Mutating a minibinder against bacterial dihydrofolate reductase

The target is bacterial dihydrofolate reductase: MILSQILAASDSGVLGKDNKLLWNIPEDLTYFKKRTTGKIMIMGRKTFDSLGKPLPKRFHIVVSRTVKESDHEFVKYVSSLKEAYRLADKLTLSGAWPEEVMIVGGGEIYKESLPDTDYIYITRIPGDFEGDTFYNLQLPKEFGLAFSQFSQAHRGVRYEIWSKATTTGD

The starting minibinder is: SRRKRRRVRALKEALTSTLREIEEYAAEKGDRDKAARKLRIILTVMIDSVEDSDDDDPVEFNNPVKIDGREFVIRVELPPDDDDD

This is the structural model for those sequences.
Amino acid sequence: MILSQILAASDSGVLGKDNKLLWNIPEDLTYFKKRTTGKIMIMGRKTFDSLGKPLPKRFHIVVSRTVKESDHEFVKYVSSLKEAYRLADKLTLSGAWPEEVMIVGGGEIYKESLPDTDYIYITRIPGDFEGDTFYNLQLPKEFGLAFSQFSQAHRGVRYEIWSKATTTGD
Amino acid sequence: SRRKRRRVRALKEALTSTLREIEEYAAEKGDRDKAARKLRIILTVMIDSVEDSDDDDPVEFNNPVKIDGREFVIRVELPPDDDDD
């Protein structure tokens, strides 16, 4: 599989507050949908609960320490990120799902998955926000900015893609 | 501007041609080159982004694209501008 993170963050790395976004940028919601639809998503339990319900046309792997099951065919609970990777690998190797797997939060899942990440999709949100969830925008040196574009609809918003430019050993 | 529109069009054509080459390579090799599969993903996103922008949007990318210690050059050919300063 190819592992990607997708997130929107302020310049100071704020992701949100009280499990909510601190901004209203419809173009970024459309971008998120465009980049995740038809793919496997990995997320923490709080992130999944904040969706209200599973998103259409996406497979949801939910990392939760409590034992849980779902009757939904596109929702599976796992007990760890390692188990999430095993399930995602199985699903992509079957040919049923594309090999790009999307980490969609929250903050602890982003932190834990970073060593295994191939791409980081960052929407840069201008302005000062007081939040309680953060992303460390000082990325490891092996990541380089591969692409960036300003939003036309929302002044100061940038869509960035960071790629692992060098291999680390193994 | 007219110069920006020509640049955007040339960039889209170069990205699309590069993606086609990588897809043909993958068909022959059976998708065994992970760096090439990663390049397919980023090229697809770049093409979508250029298609969604108007002609005066700043679009920035590194050339060559660096993936897993390899460099992939995207060859953009711009014709000379008839109205050079």

Every structure and binding outcome here is computed rather than measured.

1. Would a candidate with I42L, F61V and E77T bind less well than the starting design? No, it is predicted to bind better. On the binder's second helix, L42 keeps isoleucine's contacts with target Y119 and I161 and adds A146. V61, on the first strand, still meets target F147, T77 makes no lasting contact, and binder N62 gains packing against target L145 and A146. No single mutation can take the credit, and all three enter the running best.

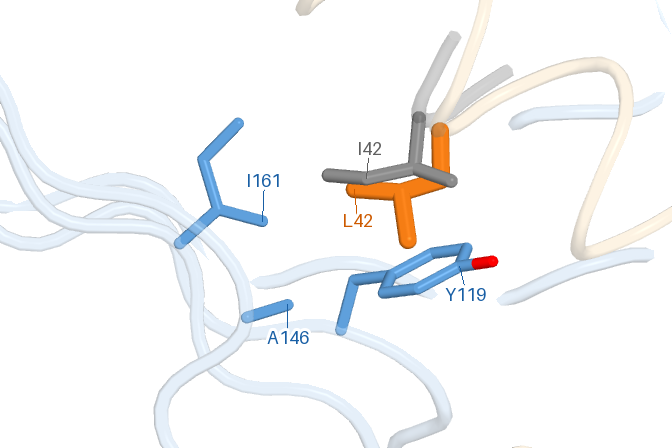
I42L beside target Y119, A146 and I161, with the old side chain gray, the new one orange and target residues blue. Throughout, dashed lines are the polar contacts of just the one model drawn; some don't hold up in repeat predictions, and the text doesn't count them.

2. Before I order L39I, I41T and G69A, tell me: do they hurt binding? Yes, predicted binding suffers badly. I39 gains a backbone hydrogen bond to target Y119, but the smaller, polar T41 loses target I2, and A69, in a loop, loses glycine's backbone bond to target T166. Thinner hydrophobic packing and a less flexible loop may both contribute.

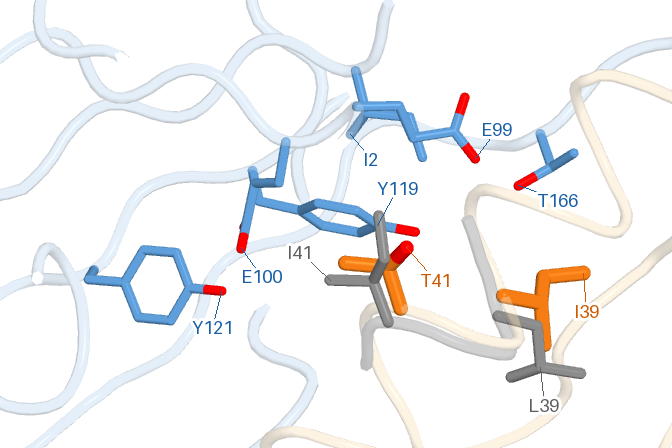
I41T and L39I near target I2, E100 and Y119.

3. Had the binder carried D68A, would it hold on more firmly? No, less firmly, according to the prediction. Alanine removes a negative charge near target D118, which sounds helpful. Yet this loop position loses its backbone bond to target K164, and binder N62 and K66 lose theirs to target A146 and S163. Aspartate may help shape the loop.

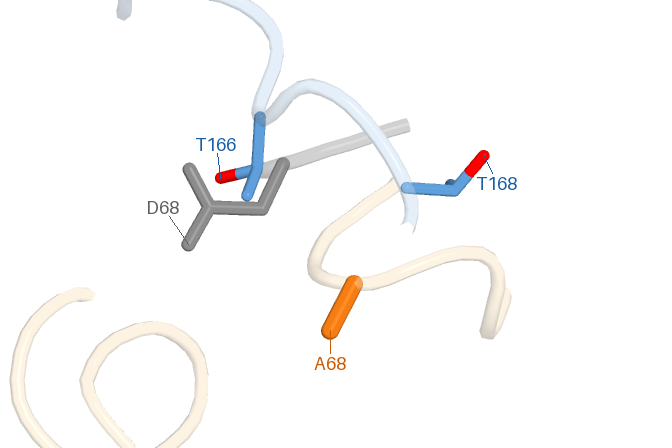
D68A near target T166 and T168, with the old binder overlaid on the new pose.

4. Would the I41V, M46I and D57T candidate bind less well than the running best? Yes, it is expected to. On the helix, V41 no longer reaches target I2, nor I46 target A146. The loop's T57 adds a hydrogen bond to target Q152, but binder N62 loses several contacts. The shorter helix side chains may cost more than the loop gains.

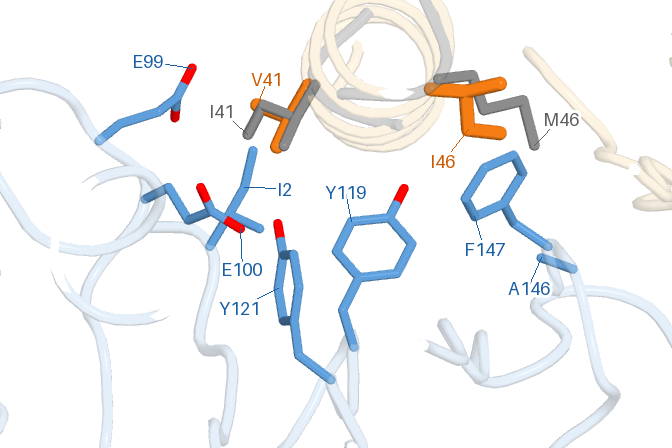
I41V and M46I with target I2, Y119, A146 and F147.

5. Before K38R, L42I and E60Q go on the order sheet, do they hurt? Yes, modelled binding falls sharply. R38 keeps lysine's contacts and adds a hydrogen bond to the backbone of target D118. However, I42 loses target A146, and Q60 loses the backbone bond joining the binder's first strand to target S148. Weaker strand pairing is one plausible cause.

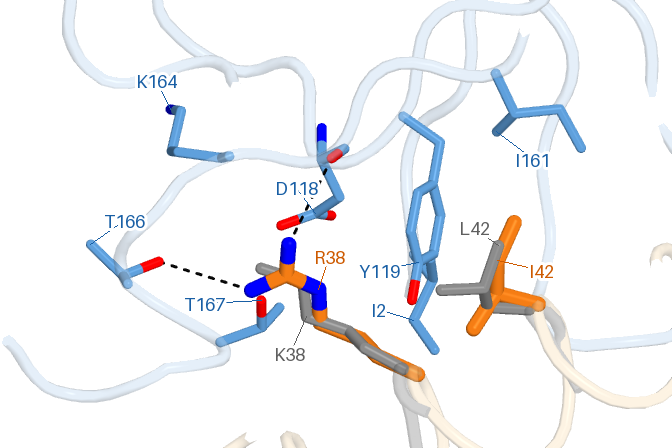
K38R and L42I with target I2, D118, Y119 and I161.

6. With S49T, would the binder grip more firmly? No, its predicted grip is about the same. This helix position still rests against target F147, though its backbone hydrogen bond to target Q149 disappears, suggesting that the bond is dispensable. Serine stays.

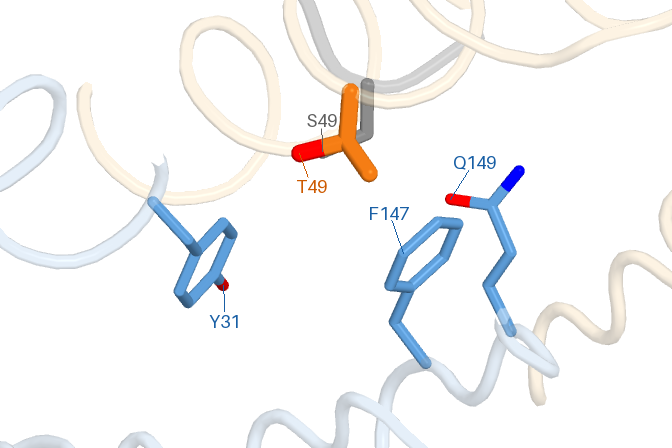
S49T beside target Y31, F147 and Q149.

7. Would K34P, S49E and N62Y weaken binding? Yes, greatly, in the prediction. E49 gains salt bridges to target K34 and R35, but the binder's own K34 gives up its bridge to target D118, and proline may disturb the helix. In the loop, Y62 still touches target A146 but loses asparagine's hydrogen bonds to the backbone of target L145 and A146.

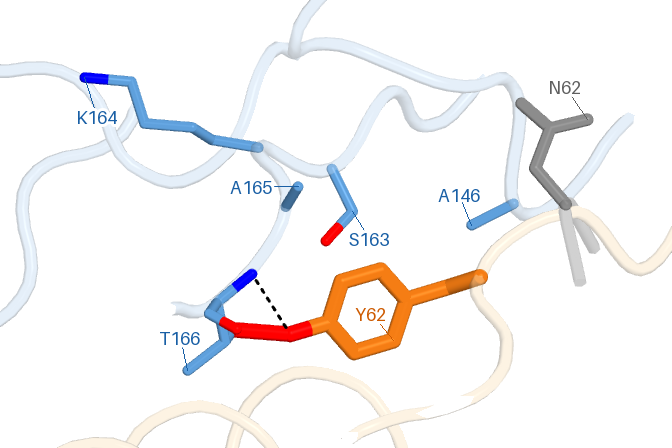
N62Y near target A146 and S163, with the old binder overlaid on the new pose.

8. Suppose I order V50A, D52A and D68S: does binding suffer? Yes, it is predicted to. The alanines remove the helix's contact from position 50 to target F147 and its salt bridge from 52 to target K34. S68, like alanine there, loses the backbone bond to target K164. Any of these losses could matter.

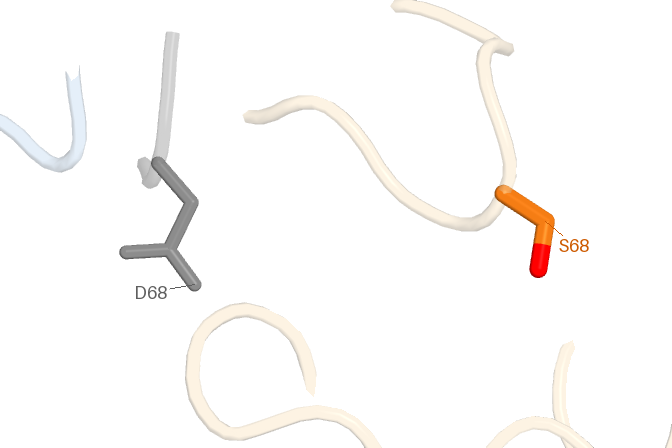
D68S with the old binder overlaid on the new pose and no target residue near enough to draw.

9. Had the helix carried K34H, R37H and K38R, would it hold more firmly? No, far less firmly by prediction, and the binder cannot be placed reliably. The original residues form salt bridges with target E99 and D118. Histidine is shorter and mostly uncharged at neutral pH, so lost attraction to these acids is a reasonable guess.

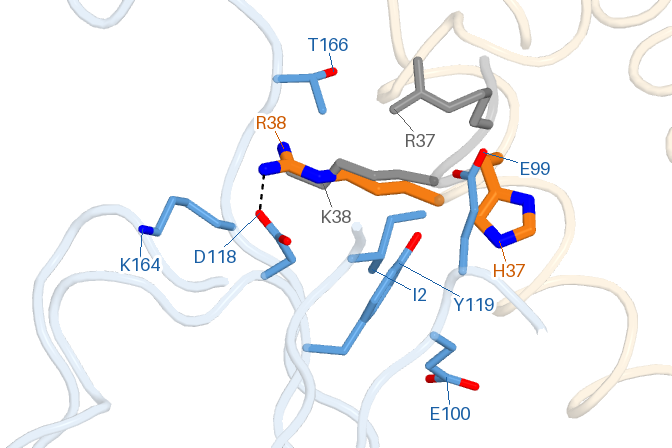
K38R and R37H near target E99, D118 and Y119.

10. Would L42M alone bind less well than the running best? Yes, computed binding is weaker. Methionine keeps target Y119 and I161 but misses A146. Both side chains are hydrophobic, so leucine's branched, less flexible shape probably fits this spot better.

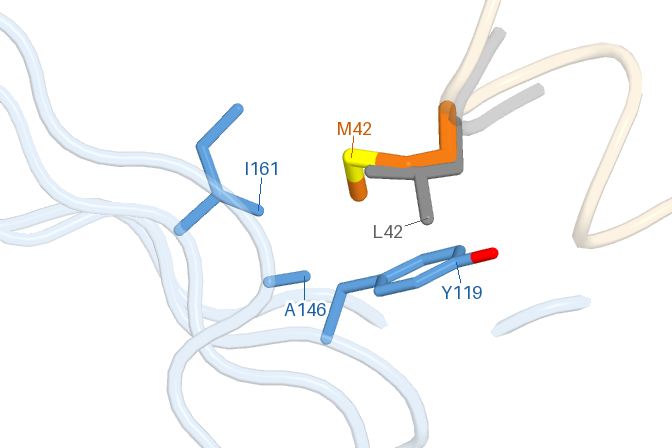
L42M beside target Y119, A146 and I161.

11. Before I order P58L, tell me: does it hurt? No, it is actually predicted to help. Proline, in the loop just before the first strand, touches target F150 but has no backbone NH to donate. Leucine keeps that contact, forms a backbone hydrogen bond with F150 and reaches target Q152, plausibly extending the strand pairing. Binder G69 also gains a backbone bond to target A165. P58L joins the running best.

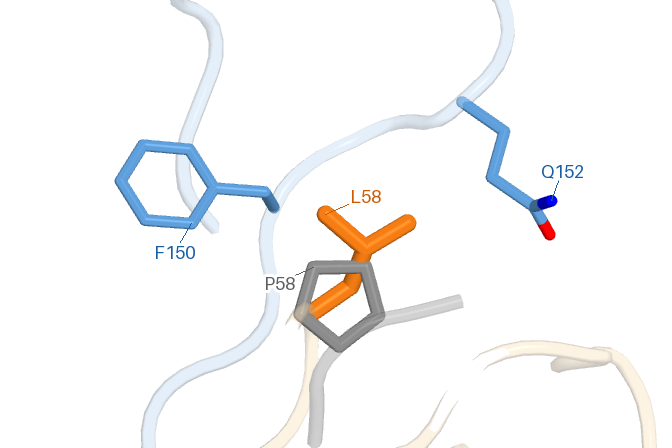
P58L beside target F150 and Q152.

12. With S49I added, would the binder hold more firmly? No, about as firmly as before, the prediction says. Isoleucine lies against target Y31, F147 and Q149, but the hydrogen bond to Q149 goes, as does binder N62's bond to target L145. Gains and losses seem to cancel, and serine stays.

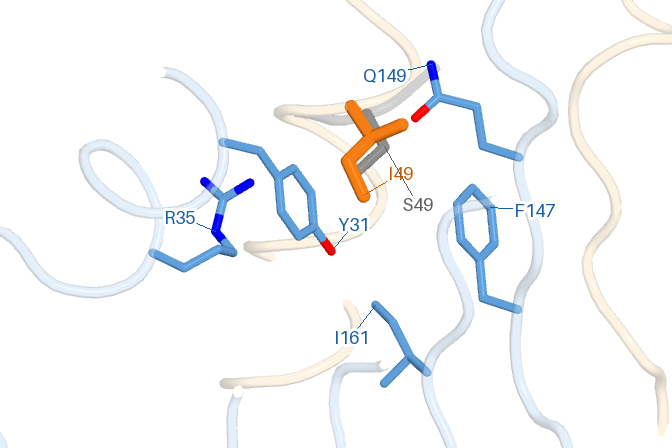
S49I among target Y31, F147 and Q149.

13. Would M46I, S49I and V73A bind less well together? Yes, the predicted loss is large. I46 again misses target A146, and despite new contacts elsewhere, binder V45 and V50 lose target I161 and F147. Position 73 has no lasting target contact either way, though it might support the binder's fold. Since S49I alone is neutral, suspicion falls on the other two or the combination.

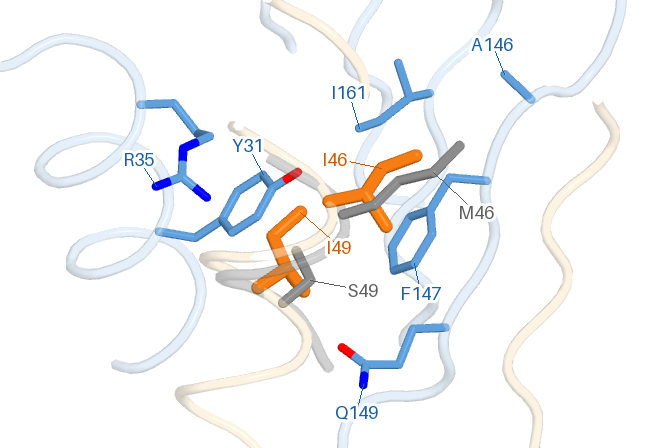
S49I and M46I with target Y31, A146 and F147.

14. If I order S49I, D57V and V65E, does binding suffer? Yes, severely, as modelled. I49 meets target Y31 and V57 meets target Q149, but the binder shifts, and its L58 and N62 lose packing. E65 only grazes the target. Putting a charge in place of this valine may unsettle the binder's second strand.

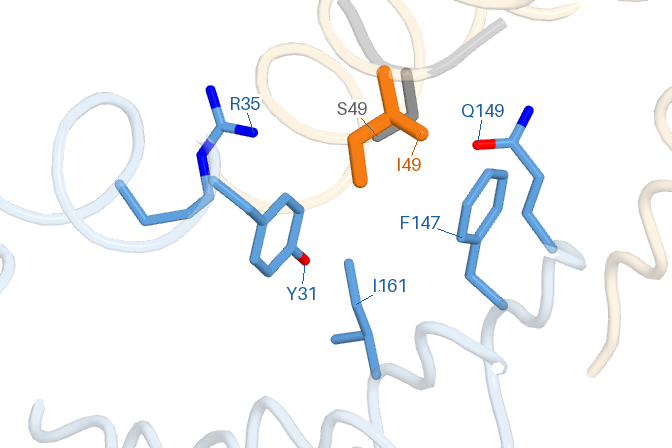
S49I near target Y31, R35 and F147.

15. Had the candidate carried D48E, D54E and L58M, would it hold more firmly? No, predicted binding is essentially unchanged, and none is kept. On the helix, E48 retains the salt bridge to target R35 but not to target K34, while loop position 54 remains peripheral. M58 preserves the backbone bond to target F150, suggesting that this bond matters more than leucine itself.

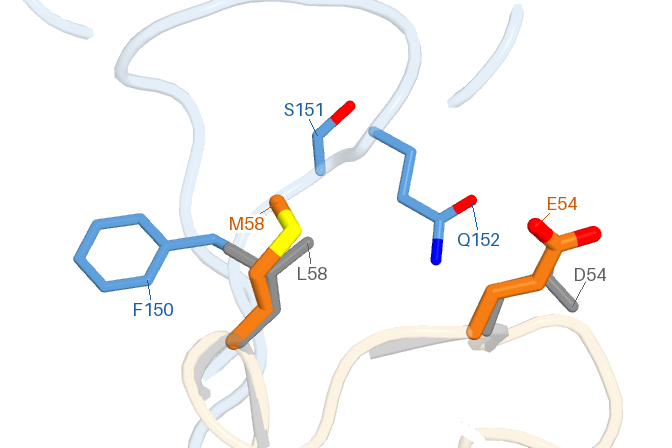
L58M and D54E near target F150, S151 and Q152.

16. Would L42F bind less well than the running best? Yes, far less well, by prediction. Phenylalanine touches target Y119, A146, F147 and I161, whereas leucine in the running best now touches only Y119 and I161. Binder M46, however, loses target A146. The ring may crowd its neighbors, and reaching A146 evidently does not by itself explain what suits position 42.

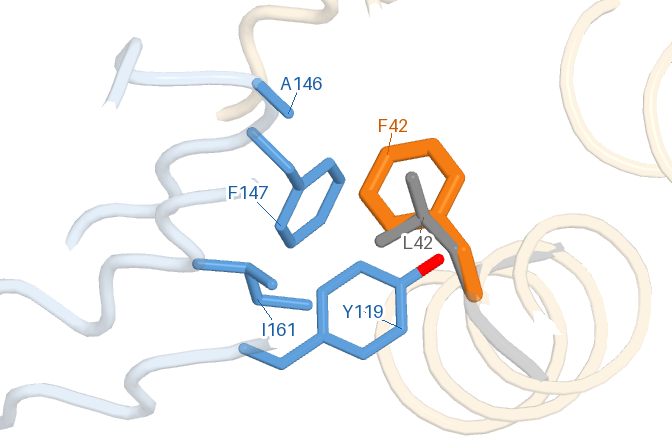
L42F among target Y119, A146, F147 and I161.

17. Before ordering K38P, L42M and V45A, should I expect harm? Yes, predicted binding drops steeply, and no trustworthy arrangement of the complex emerges. Proline removes the lysine that bridges to target D118 and may break the helix. Alanine is probably too small to replace valine against target R35, Y121 and I161, and L42M is already unfavorable alone.

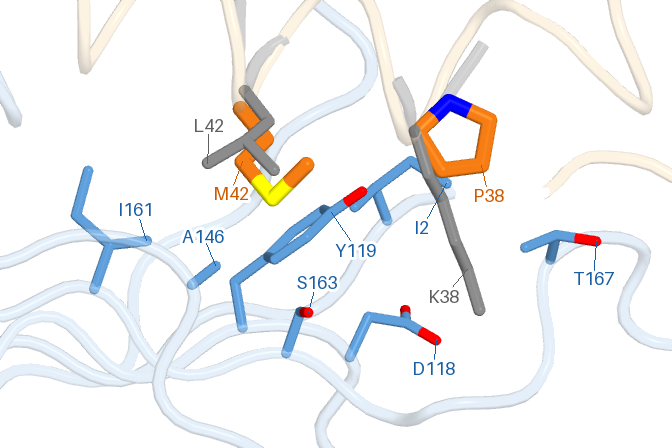
K38P and L42M near target D118, Y119 and I161.

18. With R37N, V59M and E60S, would the binder hold more firmly? No, it is expected to hold far less firmly. On the strand, M59 keeps target F147 and Q149, and S60 keeps the backbone bond to target S148. The clearest loss is the helix's salt bridge from R37 to target E99, making R37N the likeliest cause, though it is not tested alone.

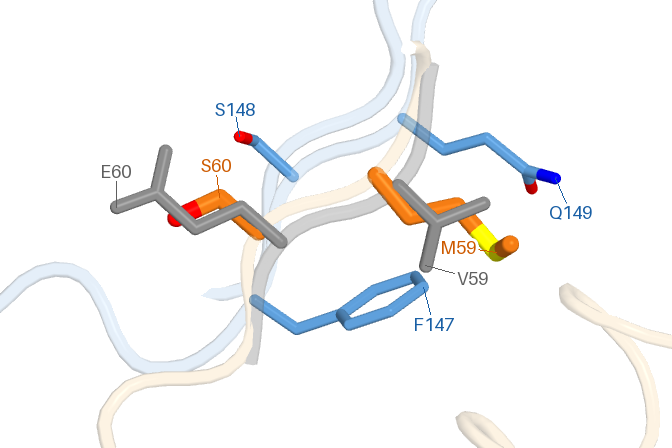
V59M and E60S beside target F147, S148 and Q149.

The best design overall, candidate 11, carries I42L, P58L, F61V and E77T and is predicted to bind far better than the start, with a confidently modelled interface: SRRKRRRVRALKEALTSTLREIEEYAAEKGDRDKAARKLRILLTVMIDSVEDSDDDDLVEVNNPVKIDGREFVIRVTLPPDDDDD

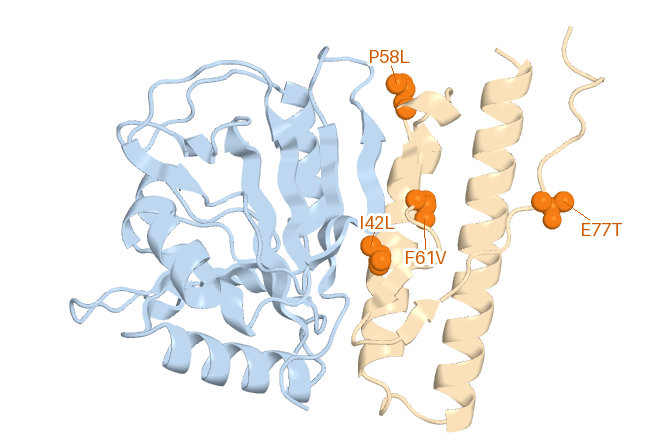
The final complex, with the target pale blue, the binder pale orange and the mutated side chains as orange spheres.

So what does this target want? Along the binder's second helix, the predictions favor positive R37 and K38 facing target E99 and D118, and acids at 48 and 52 facing the target's basic K34 and R35 patch. Between them, hydrophobic I41, L42, V45 and M46 cover target I2, Y119, I161 and F147. Shape counts at 42, where leucine beats methionine and phenylalanine, while 49 accepts serine, threonine or isoleucine.

Beyond the helix, the predictions favor backbone hydrogen bonds from binder 58, 60 and 62 to target F150, S148 and A146, with leucine or methionine rather than proline at 58, and with N62 and D68 retained. They argue against prolines in the helix, removing its positive charges, shrinking its hydrophobic residues and disturbing V65 or V73, although those warnings come from candidates with several mutations at once.